# Side-chain changes in a nanobody designed against a NifU C-terminal domain

The starting design is a 117-residue nanobody modelled against a NifU C-terminal domain-containing protein from Burkholderiaceae.

Target sequence: MSAQLDDFRRALTPTREGLEAAGFDFEVSEVEGRMKLKVIAGAGACEDCLVPKSLFRDMAVAEIREAGLPERDFDIVYPVDGRRS

Starting nanobody: QVQLVESGGGLVQAGDSLRLSCAASGRTSSILGMGWFRQAPGKERERVASINWGDSETDYADSVKGRFTISRDNAKRTLYLQMNTLKPEDTAVYYCAAFEGVVFSYWGQGTQVTVSS

The two are predicted to dock like this:
């Protein structure tokens, strides 16, 4: 069962559309063999209104499973993560 | 198409308990979870607690852990926040919120909680 990054992007369309409607951008990439799900805040986006990462992961896993794709490790990155020291 | 109405706010003394309720109506079958937010005067709105419908997993802000408990009734139409050992810094407008995706997108009108010392 071989899947490409674009297959995962397509499976995650409901998540992407929900984020974009709330003023976020959503990037799906592969870094060091791990899939990275990055949420980027646009102007005026409510960062604290994002669900906890555990719930985000559950929803993403469900969407991937529904598409018949193999489960992968995810790194989930929220806007606040880039501001932590 | 989802309406949320909070109740149970009021004026209490430090150390008291209050229980907030949130009645959900409309197309609630699409809701994947709910939570409570609060906003004190001059501060940003913050998430207080949330609960995932799927596995009943909960999440709490550090400032309320051990004092507040989020729950729902068996009919899945009412969300609760039990607030124990209240402190003056808990004074805020409390909002019920719901999500059907990765962002809280439905909001109630808010209910005022005031904790005097």
């Amino acid at each position: 069962m071989s899947a490409q990054l674009d297959d995962f992007r397509r499976a995650l369309t409901p998540t992407r559309e929900g984020l974009e409607a709330a003023g976020f951008d959503f990037e799906v990439s592969e870094v060091e063999g791990r899939m990275k799900l990055k949420v980027i805040a646009g102007a005026g986006a409510c960062e604290d209104c994002l669900v906890p990462k555990s719930l985000f992961r559950d929803m993403a896993v469900a969407e991937i499973r529904e598409a018949g794709l193999p489960e992968r490790d995810f790194d989930i990155v929220y806007p606040v993560d880039g501001r932590r020291s | 198409q989802v309406q949320l109405v909070e109740s149970g706010g009021g004026l209490v003394q430090a150390g008291d308990s209050l229980r907030l309720s949130c009645a959900a109506s409309g197309r609630t079958s699409s809701i994947l979870g709910m939570g409570w937010f609060r906003q004190a005067p001059g501060k940003e709105r913050e998430r207080v607690a949330s609960i995932n419908w799927g596995d009943s997993e909960t999440d709490y802000a550090d400032s309320v852990k051990g004092r507040f408990t989020i729950s729902r009734d068996n009919a899945k139409r009412t969300l609760y926040l039990q607030m124990n050992t209240l402190k003056p810094e808990d004074t805020a407008v409390y909002y019920c919120a719901a999500f059907e995706g990765v962002v809280f997108s439905y909001w109630g009108q808010g209910t005022q909680v005031t904790v005097s010392s």

Numbering is sequential along each chain. The nanobody's CDR3 lies across a largely hydrophobic surface: its F99, V102 and V103 cover target residues including L19, V51, L55 and M59, while the backbones of V102 and F104 hydrogen-bond to target V51 and C49. Framework residues F37, R47 and W107 meet the target between D48 and P52, and CDR2 borders the helix carrying L55 and D58.

All structures are predicted, and every effect comes from comparing computed interfaces, not from experiment. Each candidate is compared with the template, the best design so far.

## 1. L32S and F99W

The first candidate, with L32S in CDR1 and F99W in CDR3, underperforms severely in silico. In the template both positions rest on target M59, and F99 also covers V51 and L55. Serine removes hydrophobic surface and tryptophan demands more room, so either could be responsible. No reliable pose emerges, and both changes are discarded.

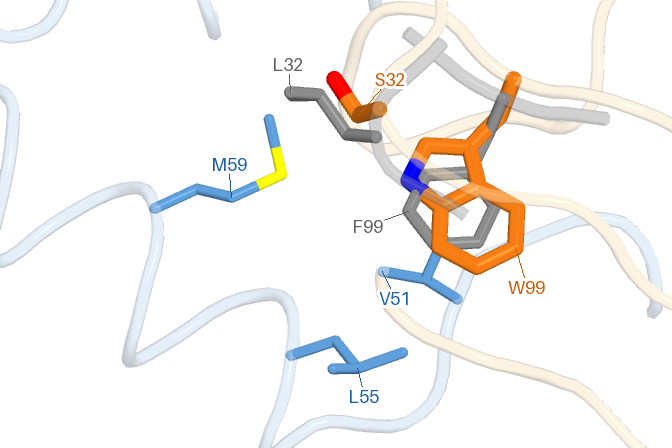
L32S and F99W beside target V51, L55 and M59, with old side chains gray, new ones orange and target residues blue. Only one of the repeated predictions is pictured each time, with dashes for its possible hydrogen bonds; some don't hold up in repeat predictions, and the text doesn't count them.

## 2. S50A and E57V

The CDR2 changes S50A and E57V leave predicted binding essentially unchanged. Alanine, like serine, only grazes target P52, and position 57 makes no lasting contact as either residue. The added hydrophobicity apparently finds little to cover, and the template stands.

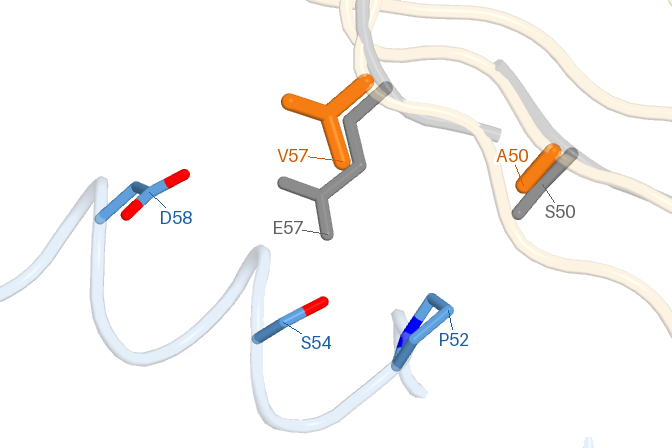
S50A and E57V with target P52, S54 and D58.

## 3. D55E and G101Q

With D55E in CDR2 and G101Q in CDR3, the modelled interface deteriorates. Glutamate escapes the aspartate's proximity to the like-charged target D58, and glutamine reaches G18, where glycine only brushed V51 and M59. Nanobody F104 gains target P52, but F37 leaves C49, suggesting that the fit shifts. Neither change is kept.

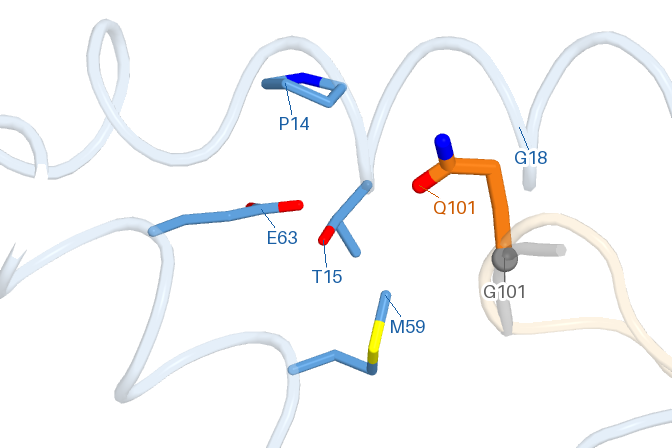
G101Q with target P14, T15, G18, M59 and E63.

## 4. M34L and W53V

Combining M34L in CDR1 with W53V in CDR2 is expected to enhance affinity. Neither position steadily touches the target before or after, and nanobody V102 even loses its packing against target V51. The contacts do not explain the gain, although an indirect effect on loop shape is possible. Both changes enter the template.

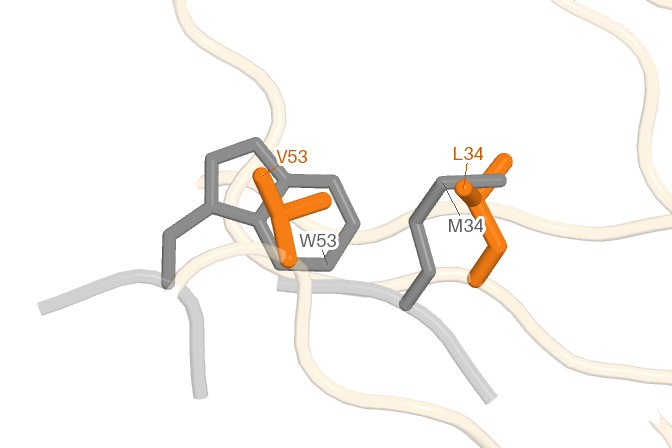
M34L and W53V, with no target residue near enough to draw.

## 5. S56G and V102P

Predicted binding is weaker with S56G in CDR2 and V102P in CDR3. Position 56 stays clear of the target. Proline retains the backbone hydrogen bond to target V51 and the packing on T15, L19 and F56, but exchanges M59 for G18. Framework R47 also loses its backbone hydrogen bond to target D48, which may contribute. The template is retained.

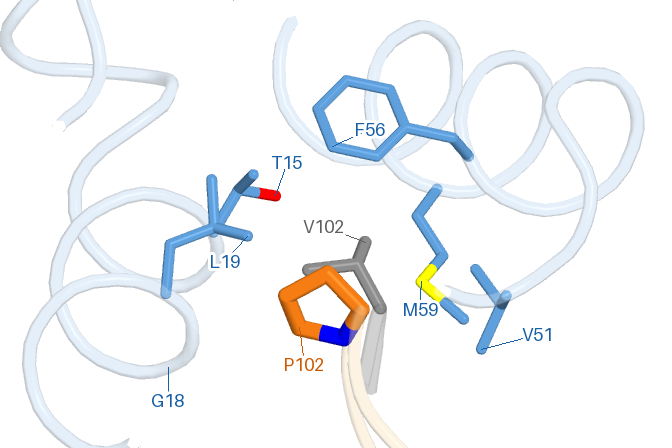
V102P among target T15, G18, L19, V51, F56 and M59.

## 6. V102T and V103I

The neighbouring CDR3 changes V102T and V103I make the modelled interface deteriorate sharply, and the candidate is dropped. No dependable pose remains. Threonine would bring a hydroxyl against target L19, F56 and M59, an unfavourable setting for a polar group, while isoleucine would add bulk beside A22 and C49.

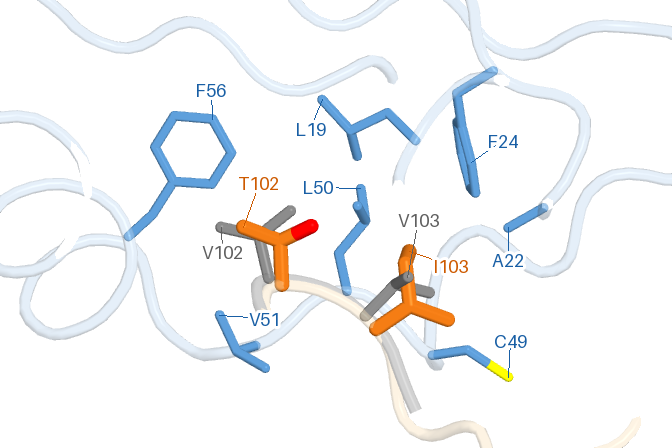
V102T and V103I with target L19, A22, F24, C49, L50, V51 and F56.

## 7. F99V and F104R

Making F99V and F104R in CDR3 is expected to reduce affinity greatly. The template's F99 covers target V51, L55 and M59, and F104 lies against C49. Both rings are removed and a charge arrives at a nonpolar contact, which may be why the complex cannot be placed with confidence. Neither change is adopted.

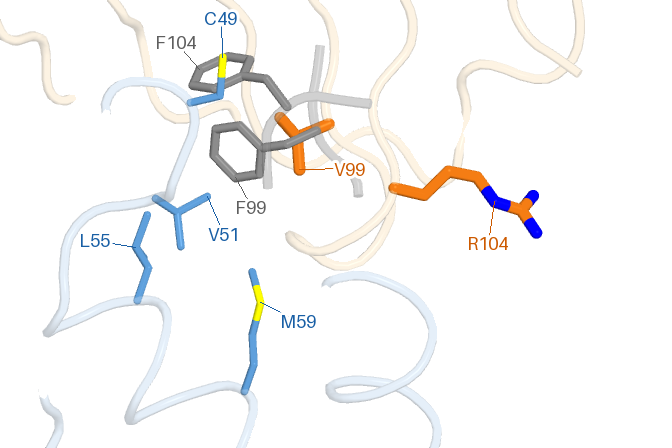
F99V and F104R, laid onto the template's pose, with target C49, V51, L55 and M59.

## 8. F99L and V103M

A candidate carrying F99L and V103M in CDR3 underperforms by a wide margin in silico. Leucine keeps target V51 but gives up L55 and M59, while methionine extends beyond A22 and C49 to F24 and L50. Nanobody V102 gains G18 but loses F56 and M59, so the longer side chain at 103 may pull the loop off that helix. The template stays.

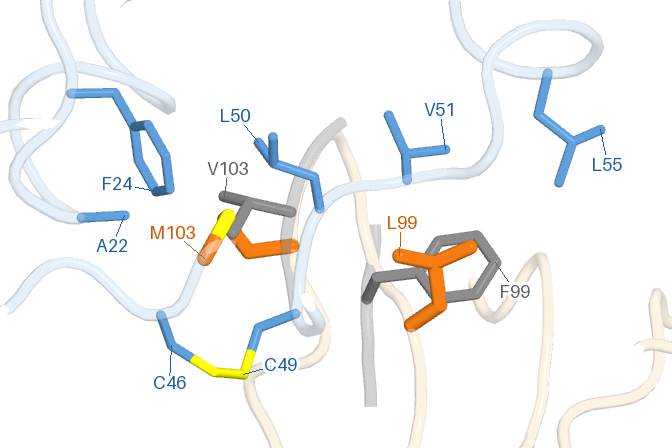
F99L and V103M with target A22, F24, C46, C49, L50, V51 and L55.

## 9. F99A and V102P

Predicted binding is much stronger with F99A and V102P in CDR3. Alanine abandons target L55 and M59 and scarcely reaches V51. Proline packs against T15, G18, L19 and F56, preserving the backbone bond to V51. Although nanobody F104 loses its packing on C49, framework R47 gains hydrogen bonds to the backbone of target D48 and L50 and rests on P52.

Since candidate 5 also contains proline, that change does not guarantee improvement. The space freed at 99 may let a stiffened loop settle differently, but neither change is tested alone. This candidate becomes the template.

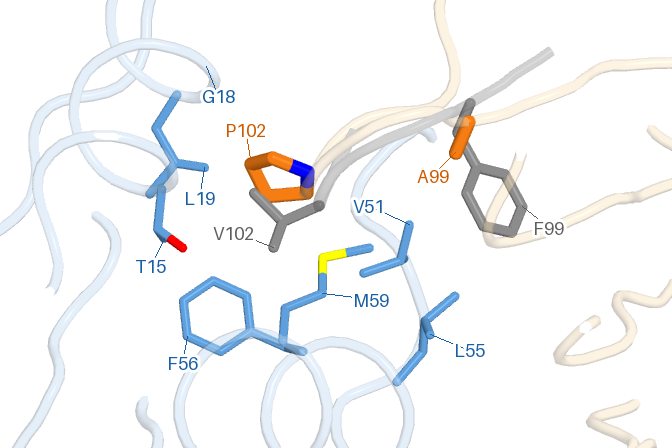
F99A and V102P with target T15, G18, L19, V51, L55, F56 and M59.

## 10. E57D and F104L

The modelled interface deteriorates markedly with E57D in CDR2 and F104L in CDR3. Position 57 still just skims target S54. Leucine keeps the backbone bond to C49 but packs there instead of on V51. Nanobody P102 gains M59, yet F37 loses C49 and R47 loses its newly formed bonds. The aromatic ring may help seat the framework, and the template keeps both original residues.

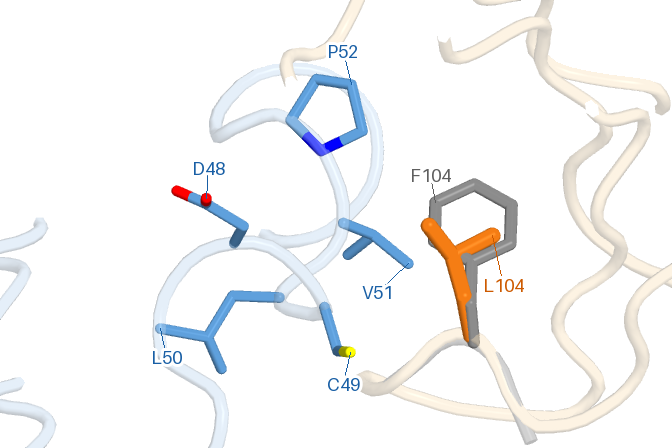
F104L with target D48, C49, L50, V51 and P52.

## 11. N52Q and E57T

In silico, N52Q with E57T in CDR2 performs on a par with the template, which is retained. The longer glutamine preserves the hydrogen bond to target D58, adds bonds to S54 and the L55 backbone, and packs against both. Threonine remains marginal to S54. The extra bonds may merely replace those otherwise made with water.

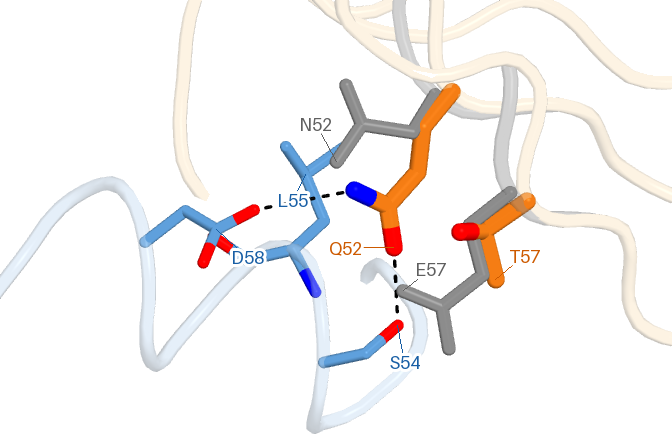
N52Q and E57T with target S54, L55 and D58.

## 12. A99Y and G101M

Predicted binding is far weaker with A99Y and G101M in CDR3, and no credible pose is found. The template's small residues only graze target V51 and, for glycine, M59. Enlarging both plausibly crowds the loop or removes a backbone conformation that glycine permits. The pair is rejected.

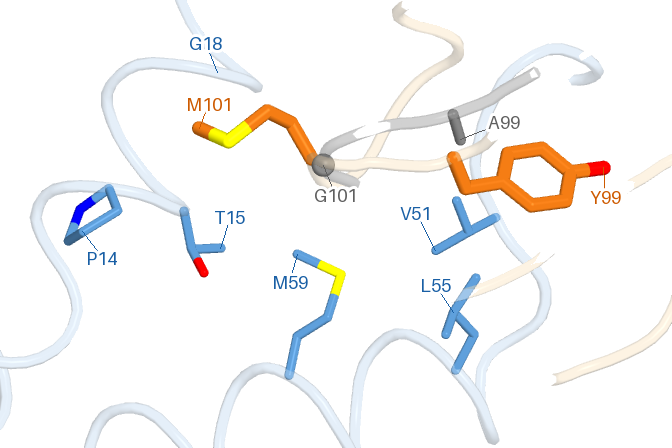
A99Y and G101M with target P14, T15, G18, V51, L55 and M59.

## 13. E57Q and G101Y

Pairing E57Q in CDR2 with G101Y in CDR3 is expected to reduce affinity. Position 57 remains peripheral, whereas tyrosine reaches target P14 and G18. Nanobody N52 gains L55, but P102 trades G18 for M59 and V103 loses F24. A side chain at 101 seems to displace its neighbours, so the template is unchanged.

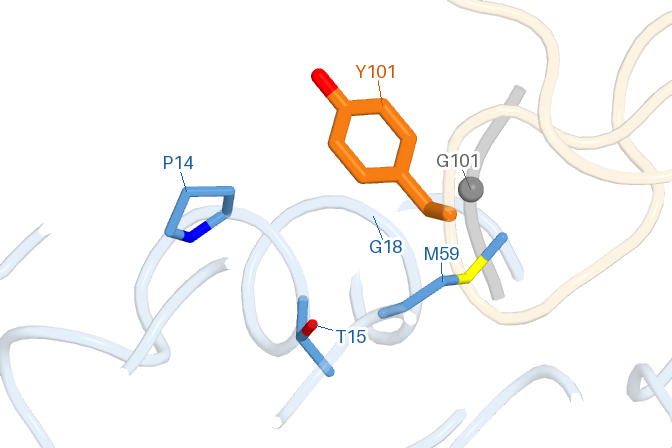
G101Y with target P14, T15, G18 and M59.

## 14. S56G and E57G

The CDR2 changes S56G and E57G have no clear effect on the modelled interface's quality and are not carried forward. Position 56 remains out of contact, 57 loses its faint touch on target S54, and nanobody P102 picks up M59. These CDR2 side chains appear dispensable.

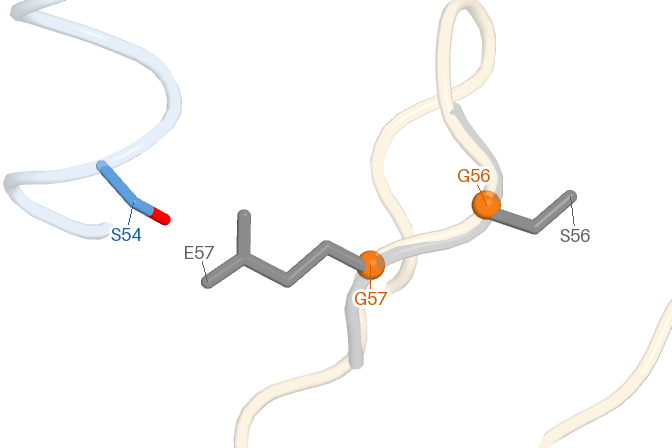
S56G and E57G near target S54.

## 15. S50R and N52T

Expected affinity holds about level with S50R and N52T in CDR2. Arginine packs on target P52 and bonds to the L50 backbone, while framework R47 loses those interactions and its bond to the D48 backbone. Threonine forfeits the hydrogen bond to D58. One arginine seems largely to replace the other, and the template stands.

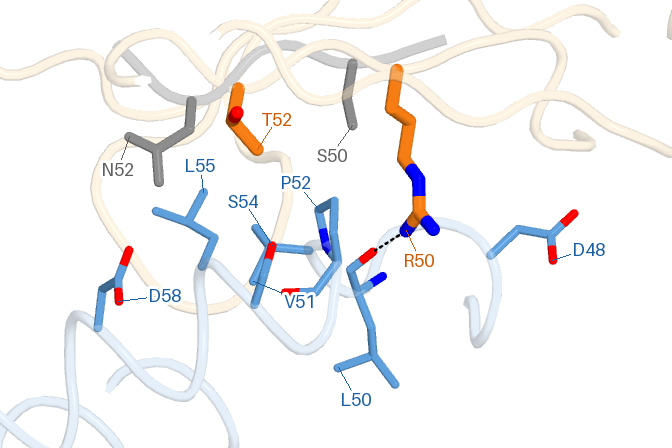
S50R and N52T with target D48, L50, V51, P52, S54, L55 and D58.

## 16. S50Y and D59R

With S50Y and D59R in CDR2, the candidate neither outperforms nor underperforms in silico. Tyrosine packs on target P52, which serine only grazes, and arginine keeps its P52 contact while bonding to S54. Nanobody N52 loses its bond to target D58, but D55 no longer lies near that like charge. Gains and losses may cancel, and neither change is kept.

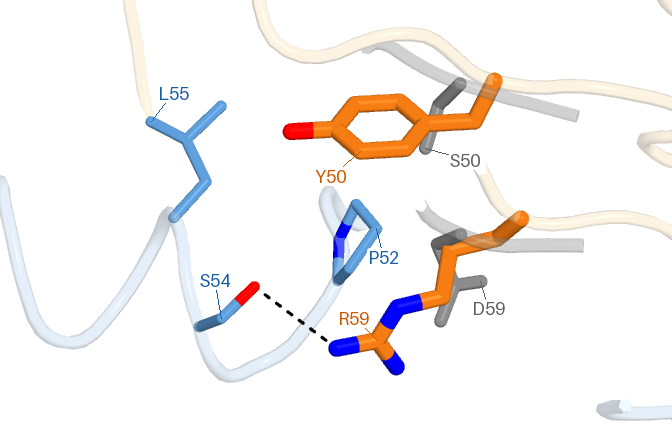
S50Y and D59R with target P52, S54 and L55.

## The resulting design and the target's preferences

The best design is candidate 9, carrying M34L, W53V, F99A and V102P. Its modelled interface is confident, and its predicted binding is much stronger than that of the starting design.

Final nanobody: QVQLVESGGGLVQAGDSLRLSCAASGRTSSILGLGWFRQAPGKERERVASINVGDSETDYADSVKGRFTISRDNAKRTLYLQMNTLKPEDTAVYYCAAAEGPVFSYWGQGTQVTVSS

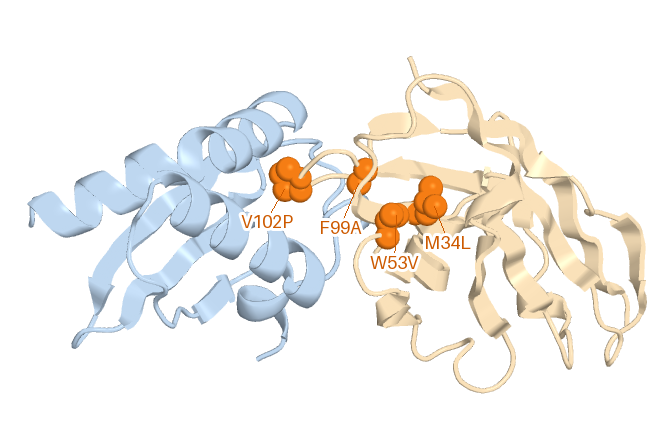
The final complex, with the target pale blue, the nanobody pale orange and side chains differing from the start as orange spheres.

The predictions favor a compact, nonpolar CDR3 whose backbone at 102 and 104 bonds to target V51 and C49. Proline at 102, accompanied by alanine at 99, suits the surface of target T15, G18, L19 and F56. Glycine is preferred at 101, valine at 103 against target A22, F24 and C49, and phenylalanine at 104 against V51. In the framework, aromatic F37 and W107 cover target C49, while R47 bonds to the neighbouring backbone.

CDR2 accepts varied side chains at 50, 52, 56, 57 and 59, but extra contacts there bring no predicted gain. Although the paired changes leave individual contributions uncertain, the models argue against added bulk at 99, 101 or 103, a polar residue at 102, and loss of the ring at 104.